# Sequence changes in a minibinder designed against GreA

The target was the bacterial transcription elongation factor GreA.

Target sequence: MKEREVPTNHIVDGLKEKLASLERELKVEIPERIRHARELGDLRESGEYETAKDRQGFLQARIAFLRRRIAELSTIDLSRIPRDRIAFGSTVHLKDPDTGEDKVYRLVASEEVNTERGWISPGSPVGQALLGRREGDTVNIRTPNGSRRCEIIRVVTLHDELAAETASP

Starting minibinder: MTIKERMEKELEEIMEKEKNPKDFVKEFLKFIDKYEKQTDDFSILKASYDKADEYFDEIAEKLKQ

Here is the predicted structure of the unmutated complex.
């Protein structure tokens, strides 16, 4: 049961579009490729048959995964997202105490990743280092250039953002 | 070990052991079913789904070659 719209709606819509595309490929394109390869019986077409069968197996697995993913995301309840620590949808402000350099990250779905904006997935190394942490914690952020020690100076959770939106006139 | 650390370890083992997509999805969904009942932290489950999605992308690239 959904009482409020959750920020993941755009993610679900995108996944549904991807699912529909894969389902069409599995139901329409793959059978055509297999039928065509069988009817020709040419050695040049035998590679196409094997390739189509490999793609078919991949599509079946991918579709099963996506259907489960969509079901999970469609049932998101804000009560399941922590209010007091870094979680999905959190915006995190970091400071390197040695250089004074500021960094801002936002934990987003992998489909929304934009490294130039600091939008990272919870599954990324930086996201994993931040998940579950709180304001005042010190963390090591691993980058390609090495490890950097940072302090979490501010966390804006998904709950904080929604509360601010409801407080607007 | 925290639930987060335990989940990360188990998922890495599944990804290393299960090399075809069908077997991977079967084991991944069992893994999700197991941990869905043990944690109310959606972000940890989300991270696991993100890693599985990366696995599928890698397989898709290999199939194009």

All structures and all changes in binding were predicted by computation, and none was confirmed by measurement.

## 1. A47R and K51E

Together, A47R and K51E were predicted to diminish binding. In the binder's third helix, A47 had rested against target P122, and K51 had grazed target G123. The variant could not be docked with confidence, so its contacts were unknown. Arginine may have been too bulky so near this target loop, but the two changes were not separated. Neither was kept.

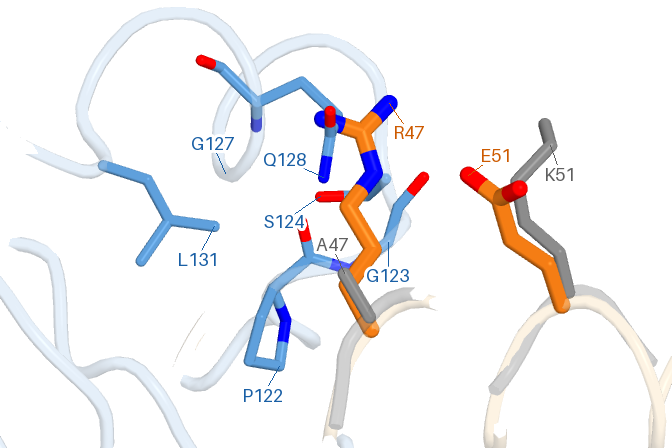
A47R and K51E on the earlier design's pose near target P122, G123 and Q128, with old side chains gray, new ones orange and target residues blue. The close-ups each come from a single predicted structure, whose polar contacts are dashed; the text counts only contacts that most of the models share.

## 2. S43Q and A60R

Combining S43Q with A60R gave a predicted loss. Binder S43 had touched target A87 and hydrogen-bonded to the backbone of F88, while A60, farther along helix 3, had met target F58. No reliable complex emerged. A longer glutamine might not reproduce serine's short-range bond, and arginine might fit poorly beside F58. The starting sequence remained the working design.

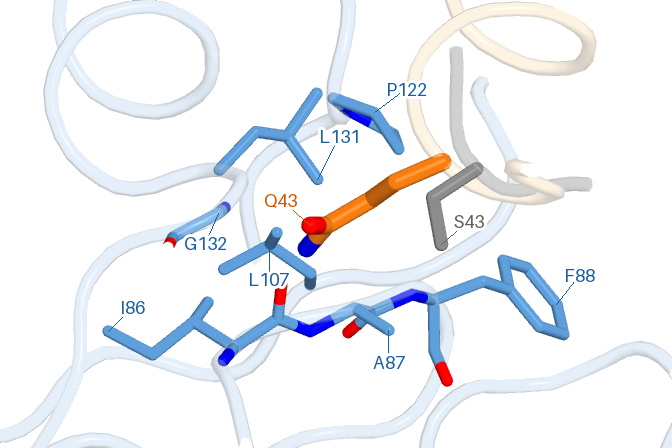
S43Q on the earlier design's pose, near target A87, F88 and L131.

## 3. E36K

E36K, in helix 2, was predicted to boost binding. The glutamate had formed a salt bridge with target R68 but lay close to the like-charged E72. Lysine instead lay against E72 and paired with its charge, so replacing that repulsion with an attraction probably outweighed the lost bridge. Binder V25 also reached target F65, and binder F42 gained a backbone-to-backbone hydrogen bond with target R80. This variant became the working design.

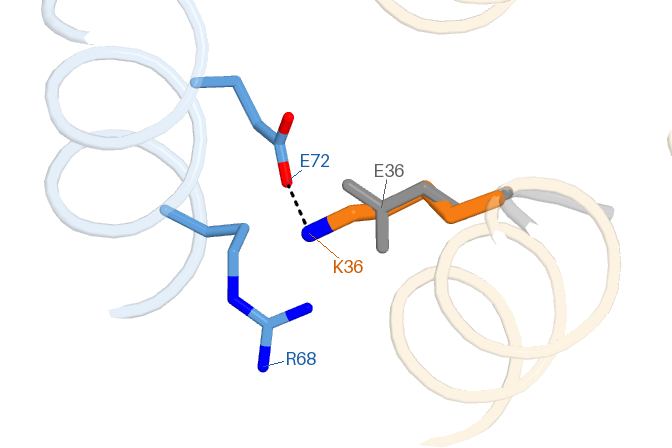
E36K beside target R68 and E72.

## 4. D33I and A60L

A large predicted loss followed D33I and A60L. Binder D33, in helix 2, had formed a salt bridge with target R68, which isoleucine cannot do, and A60 had contacted target F58. The variant's placement was uncertain. Losing the bridge was a plausible cause, although this pair alone could not establish it. Both changes were discarded.

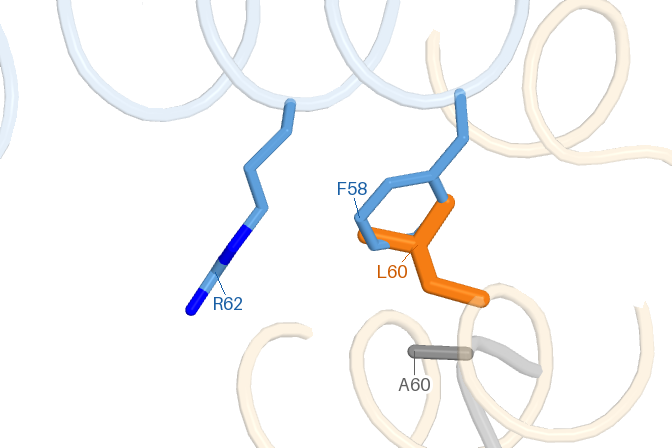
A60L on the earlier design's pose, near target F58 and R62.

## 5. K46Q

K46Q, in helix 3, was predicted to be beneficial. The lysine had touched target F88 and A109 but placed a positive charge near target R69. The neutral glutamine contacted target P122, and relief of the repulsion likely helped. Binder D50 also settled against target G123 and hydrogen-bonded to its backbone, while binder D53 lost a salt bridge with R69. The change was carried forward.

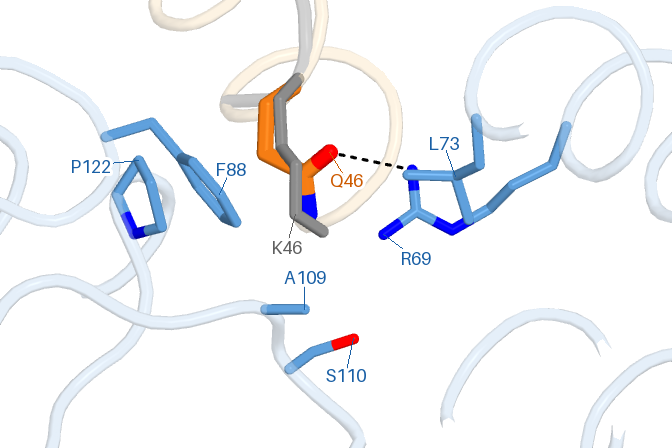
K46Q among target R69, F88, A109 and P122.

## 6. D53S and F56L

The helix 3 pair D53S and F56L was predicted to be neutral. Serine replaced the aspartate's salt bridge to target R62 with a hydrogen bond and still touched target F65. Binder F56 had spanned target F58, A61, R62 and F65, whereas leucine met only F65. Binder K51 gained contact with target Q128. The smaller side chains appeared tolerable together, though opposing effects could have cancelled. The working design was unchanged.

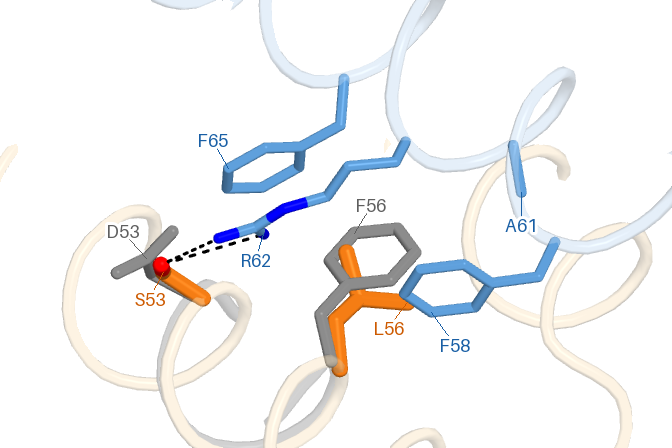
D53S and F56L facing target F58, A61, R62 and F65.

## 7. K51V and F56L

Pairing K51V with F56L produced a predicted gain. Valine sat against target G123, which the lysine had only brushed. Leucine kept the phenylalanine's contacts with target R62 and F65 but not with F58 or A61, and binder D50 lost its hydrogen bond to target S110. A compact nonpolar residue may suit the exposed glycine, but neither change was tested alone. Both entered the working design.

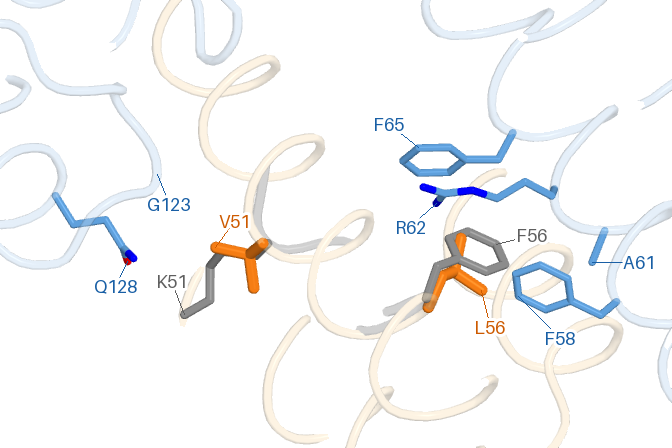
K51V and F56L with target G123, F58, R62 and F65.

## 8. Q46S and Y49F

Q46S and Y49F, both in helix 3, were together predicted to boost binding. In the working design, Q46 had only skimmed target R69 and L73, whereas serine hydrogen-bonded to R69. Phenylalanine preserved the tyrosine's contacts with target F65, R68, R69 and E72, suggesting that the hydroxyl was dispensable.

Binder I32 gained contact with target R68, and binder F42 with target E72. Less favorably, binder D50 lost its salt bridge to R69, and binder K36 approached the positive target R80. Both changes were retained, with their separate contributions unresolved.

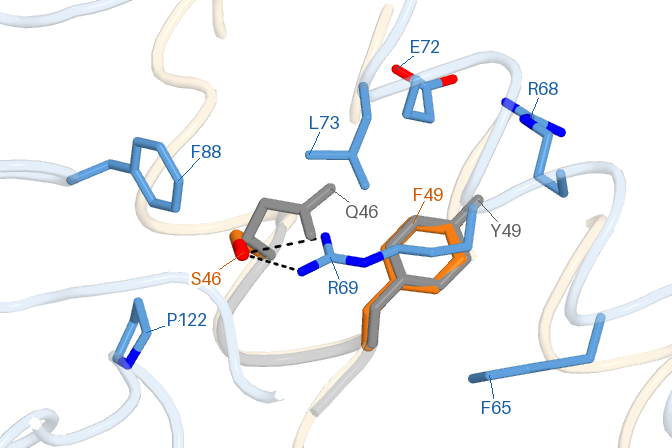
Q46S and Y49F near target F65, R68, R69 and E72.

## 9. L29W

L29W, in helix 2, was predicted to be deleterious. Leucine had lain against target R68, and tryptophan reached F65 as well. Binder D50 regained its bridge to target R69, binder L63 touched target F58, and binder K36 drew away from target R80. However, binder I32 and F42 lost their respective contacts with target R68 and E72. The bulky ring may have disturbed neighboring packing, and leucine was kept.

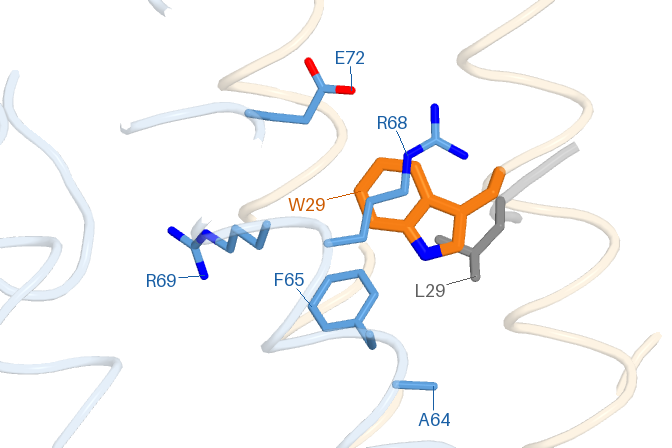
L29W near target A64, F65 and R68.

## 10. F49W

F49W was predicted to diminish binding sharply. Tryptophan retained the phenylalanine's contacts with target F65, R68 and R69 but lost E72. Binder I32 and F42 again parted from target R68 and E72, and binder K36 from target R80, while binder K22 picked up target Q60. The larger ring probably prevented a close fit at this central site, so the change was dropped.

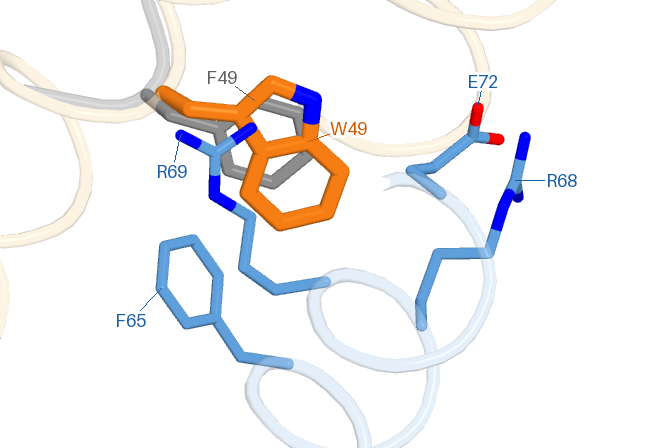
F49W against target F65, R68, R69 and E72.

## 11. S46D and L56M

S46D with L56M brought a large predicted loss. The binder adopted a different pose. In place of serine's hydrogen bond to target R69, D46 formed salt bridges with target K18 and R62 and touched F65. Methionine met only target F58, where leucine had also met R62 and F65. The new bridges evidently did not make up for the original arrangement, and which change caused the shift was unclear. Neither was adopted.

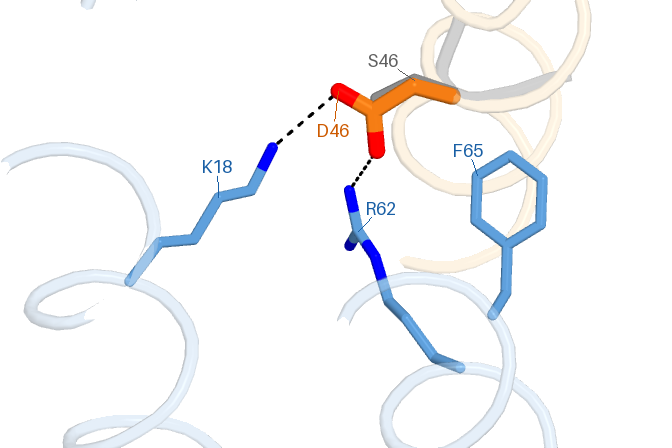
S46D near target K18, R62 and F65, with the earlier binder superimposed on the variant's pose.

## 12. D57N

No appreciable change in binding was predicted for D57N. At this helix 3 position, a salt bridge with target R62 became a hydrogen bond. A neutral polar partner seemed sufficient, perhaps because binder D53 still supplied a negative charge nearby. The working design retained aspartate.

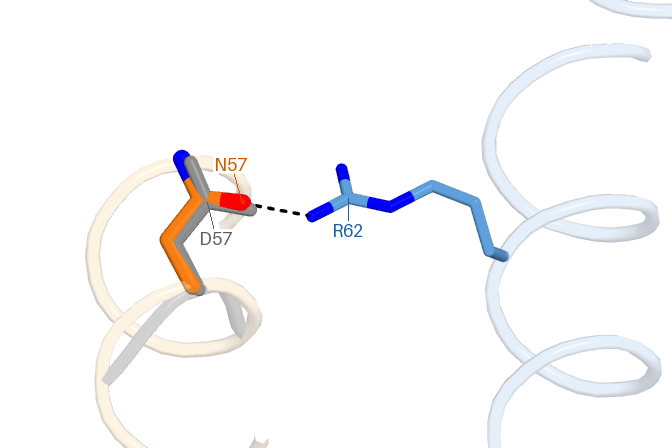
D57N beside target R62.

## 13. A60L

On its own, A60L was predicted to be neutral. Leucine touched target F58, as alanine had, and its extra bulk brought no new partner. This pointed to D33I as the likelier source of the predicted loss in variant 4, although the working design had changed in the meantime. Alanine stayed.

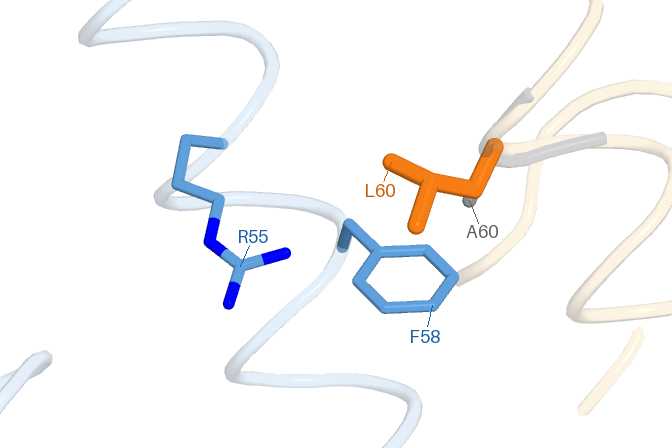
A60L near target R55 and F58.

## 14. V25R and A60K

V25R and A60K were jointly predicted to be strongly deleterious. Binder V25, in helix 2, had rested on target A61 and F65, and A60 on target F58. No dependable binding mode was found. Both changes put long, positive side chains against nonpolar surface near target R62, and either could have been responsible. They were not kept.

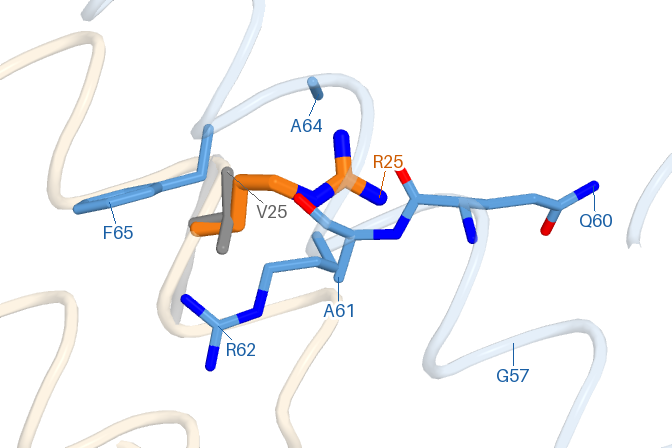
V25R on the earlier design's pose, near target A61, R62 and F65.

## 15. F28R and L29M

The adjacent helix 2 changes F28R and L29M led to a large predicted loss. Binder F28 had contacted target F65, and L29 had contacted target R68. This variant also lacked a trustworthy pose. Replacing an aromatic ring with a positive group near R68 was the more drastic change, but methionine's role was not isolated. The working design stood.

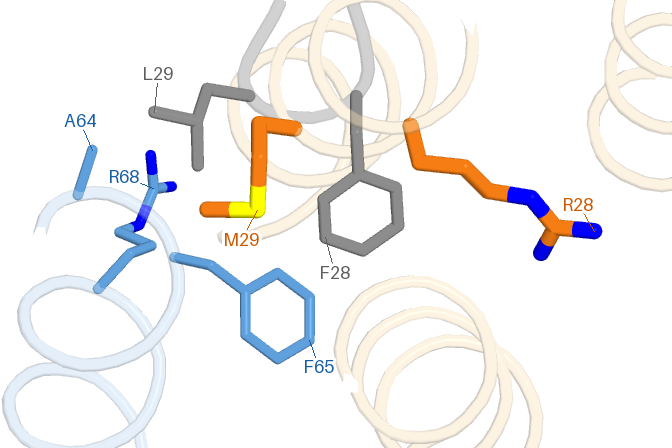
F28R and L29M on the earlier design's pose, near target A64, F65 and R68.

## 16. A52V

A52V, in helix 3, was predicted to leave binding about the same. Both residues touched target F65. Binder K22 and I59 gained contacts with target Q60 and F58, respectively, and binder D50 recovered its bridge to target R69. The contacts did not explain why these additions brought no benefit. The change was not adopted.

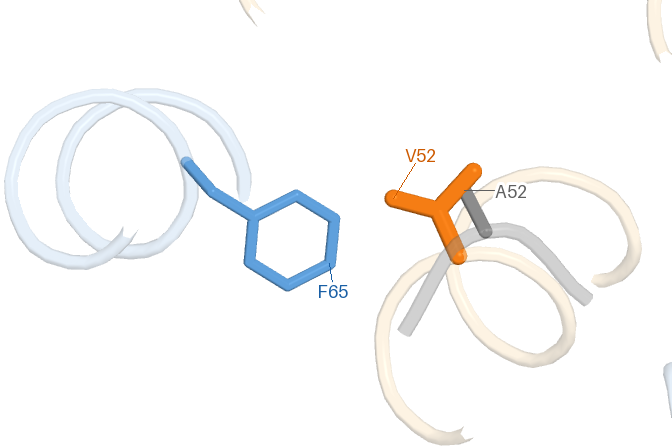
A52V beside target F65.

## 17. F49L and L56V

Binding was predicted to diminish with F49L and L56V. Leucine at 49 kept target F65 and E72 but no longer reached R68 or R69. Valine at 56 kept target F58 and R62 but lost F65. Binder F42 also lost target L73, while binder K36 moved away from the like-charged target R68. The two smaller residues probably covered the target helix less well, and neither was retained.

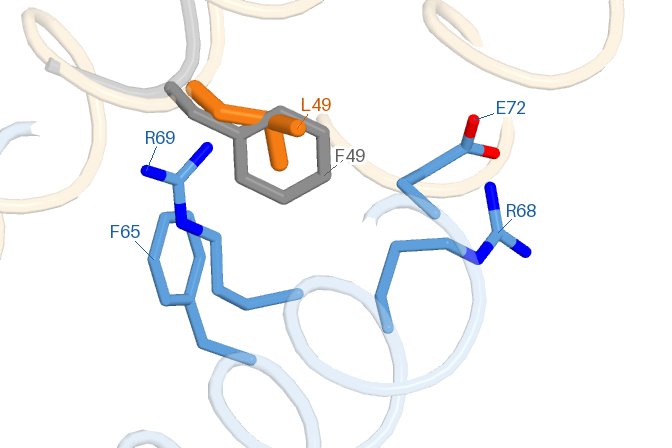
F49L facing target F65, R68, R69 and E72.

## Final design and target preferences

The best design was variant 8, which carried E36K, K46S, Y49F, K51V and F56L relative to the start. It had a confidently modelled interface and a large predicted gain in binding over the starting minibinder.

Final sequence: MTIKERMEKELEEIMEKEKNPKDFVKEFLKFIDKYKKQTDDFSILSASFDVADEYLDEIAEKLKQ

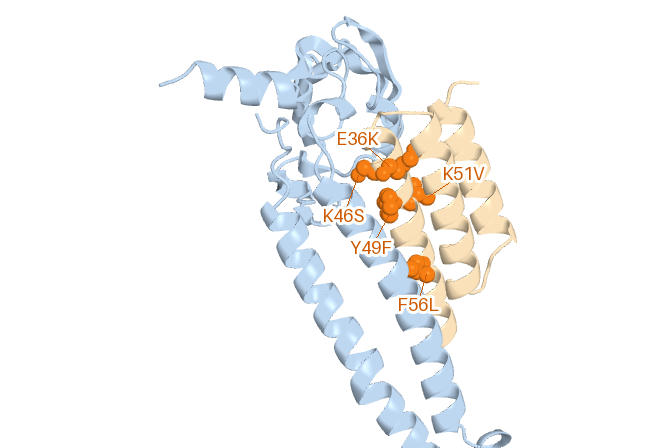
The final complex, with the target pale blue, the binder pale orange and side chains that differ from the start shown as orange spheres.

The predictions favored nonpolar coverage of the target helix around F58 and F65, supplied by binder V25, F28, F49, A52 and L56. Position 49 did best with a phenylalanine-sized ring, and position 29 preferred leucine to tryptophan. Farther along, binder F42 lay against target L73, I76 and F88, while the compact S43, A47 and V51 met the target loops around F88, P122 and G123.

The favored polar residues complemented their neighbors: lysine at binder 36 for target E72, aspartate at 33 for target R68, and an uncharged polar residue at 46 for target R69. Binder D53 and D57 paired with target R62, although asparagine served about as well at 57. Modestly larger nonpolar residues at 52 and 60 were tolerated without benefit.

The predictions argued against tryptophan at 29 or 49, glutamate at 36 and lysine at 46. On the weaker evidence of paired changes, they also disfavored removing the charge at 33, introducing aspartate at 46, shrinking 49 and 56 together, lengthening 43 or 47, and placing positive side chains at 25, 28 or 60.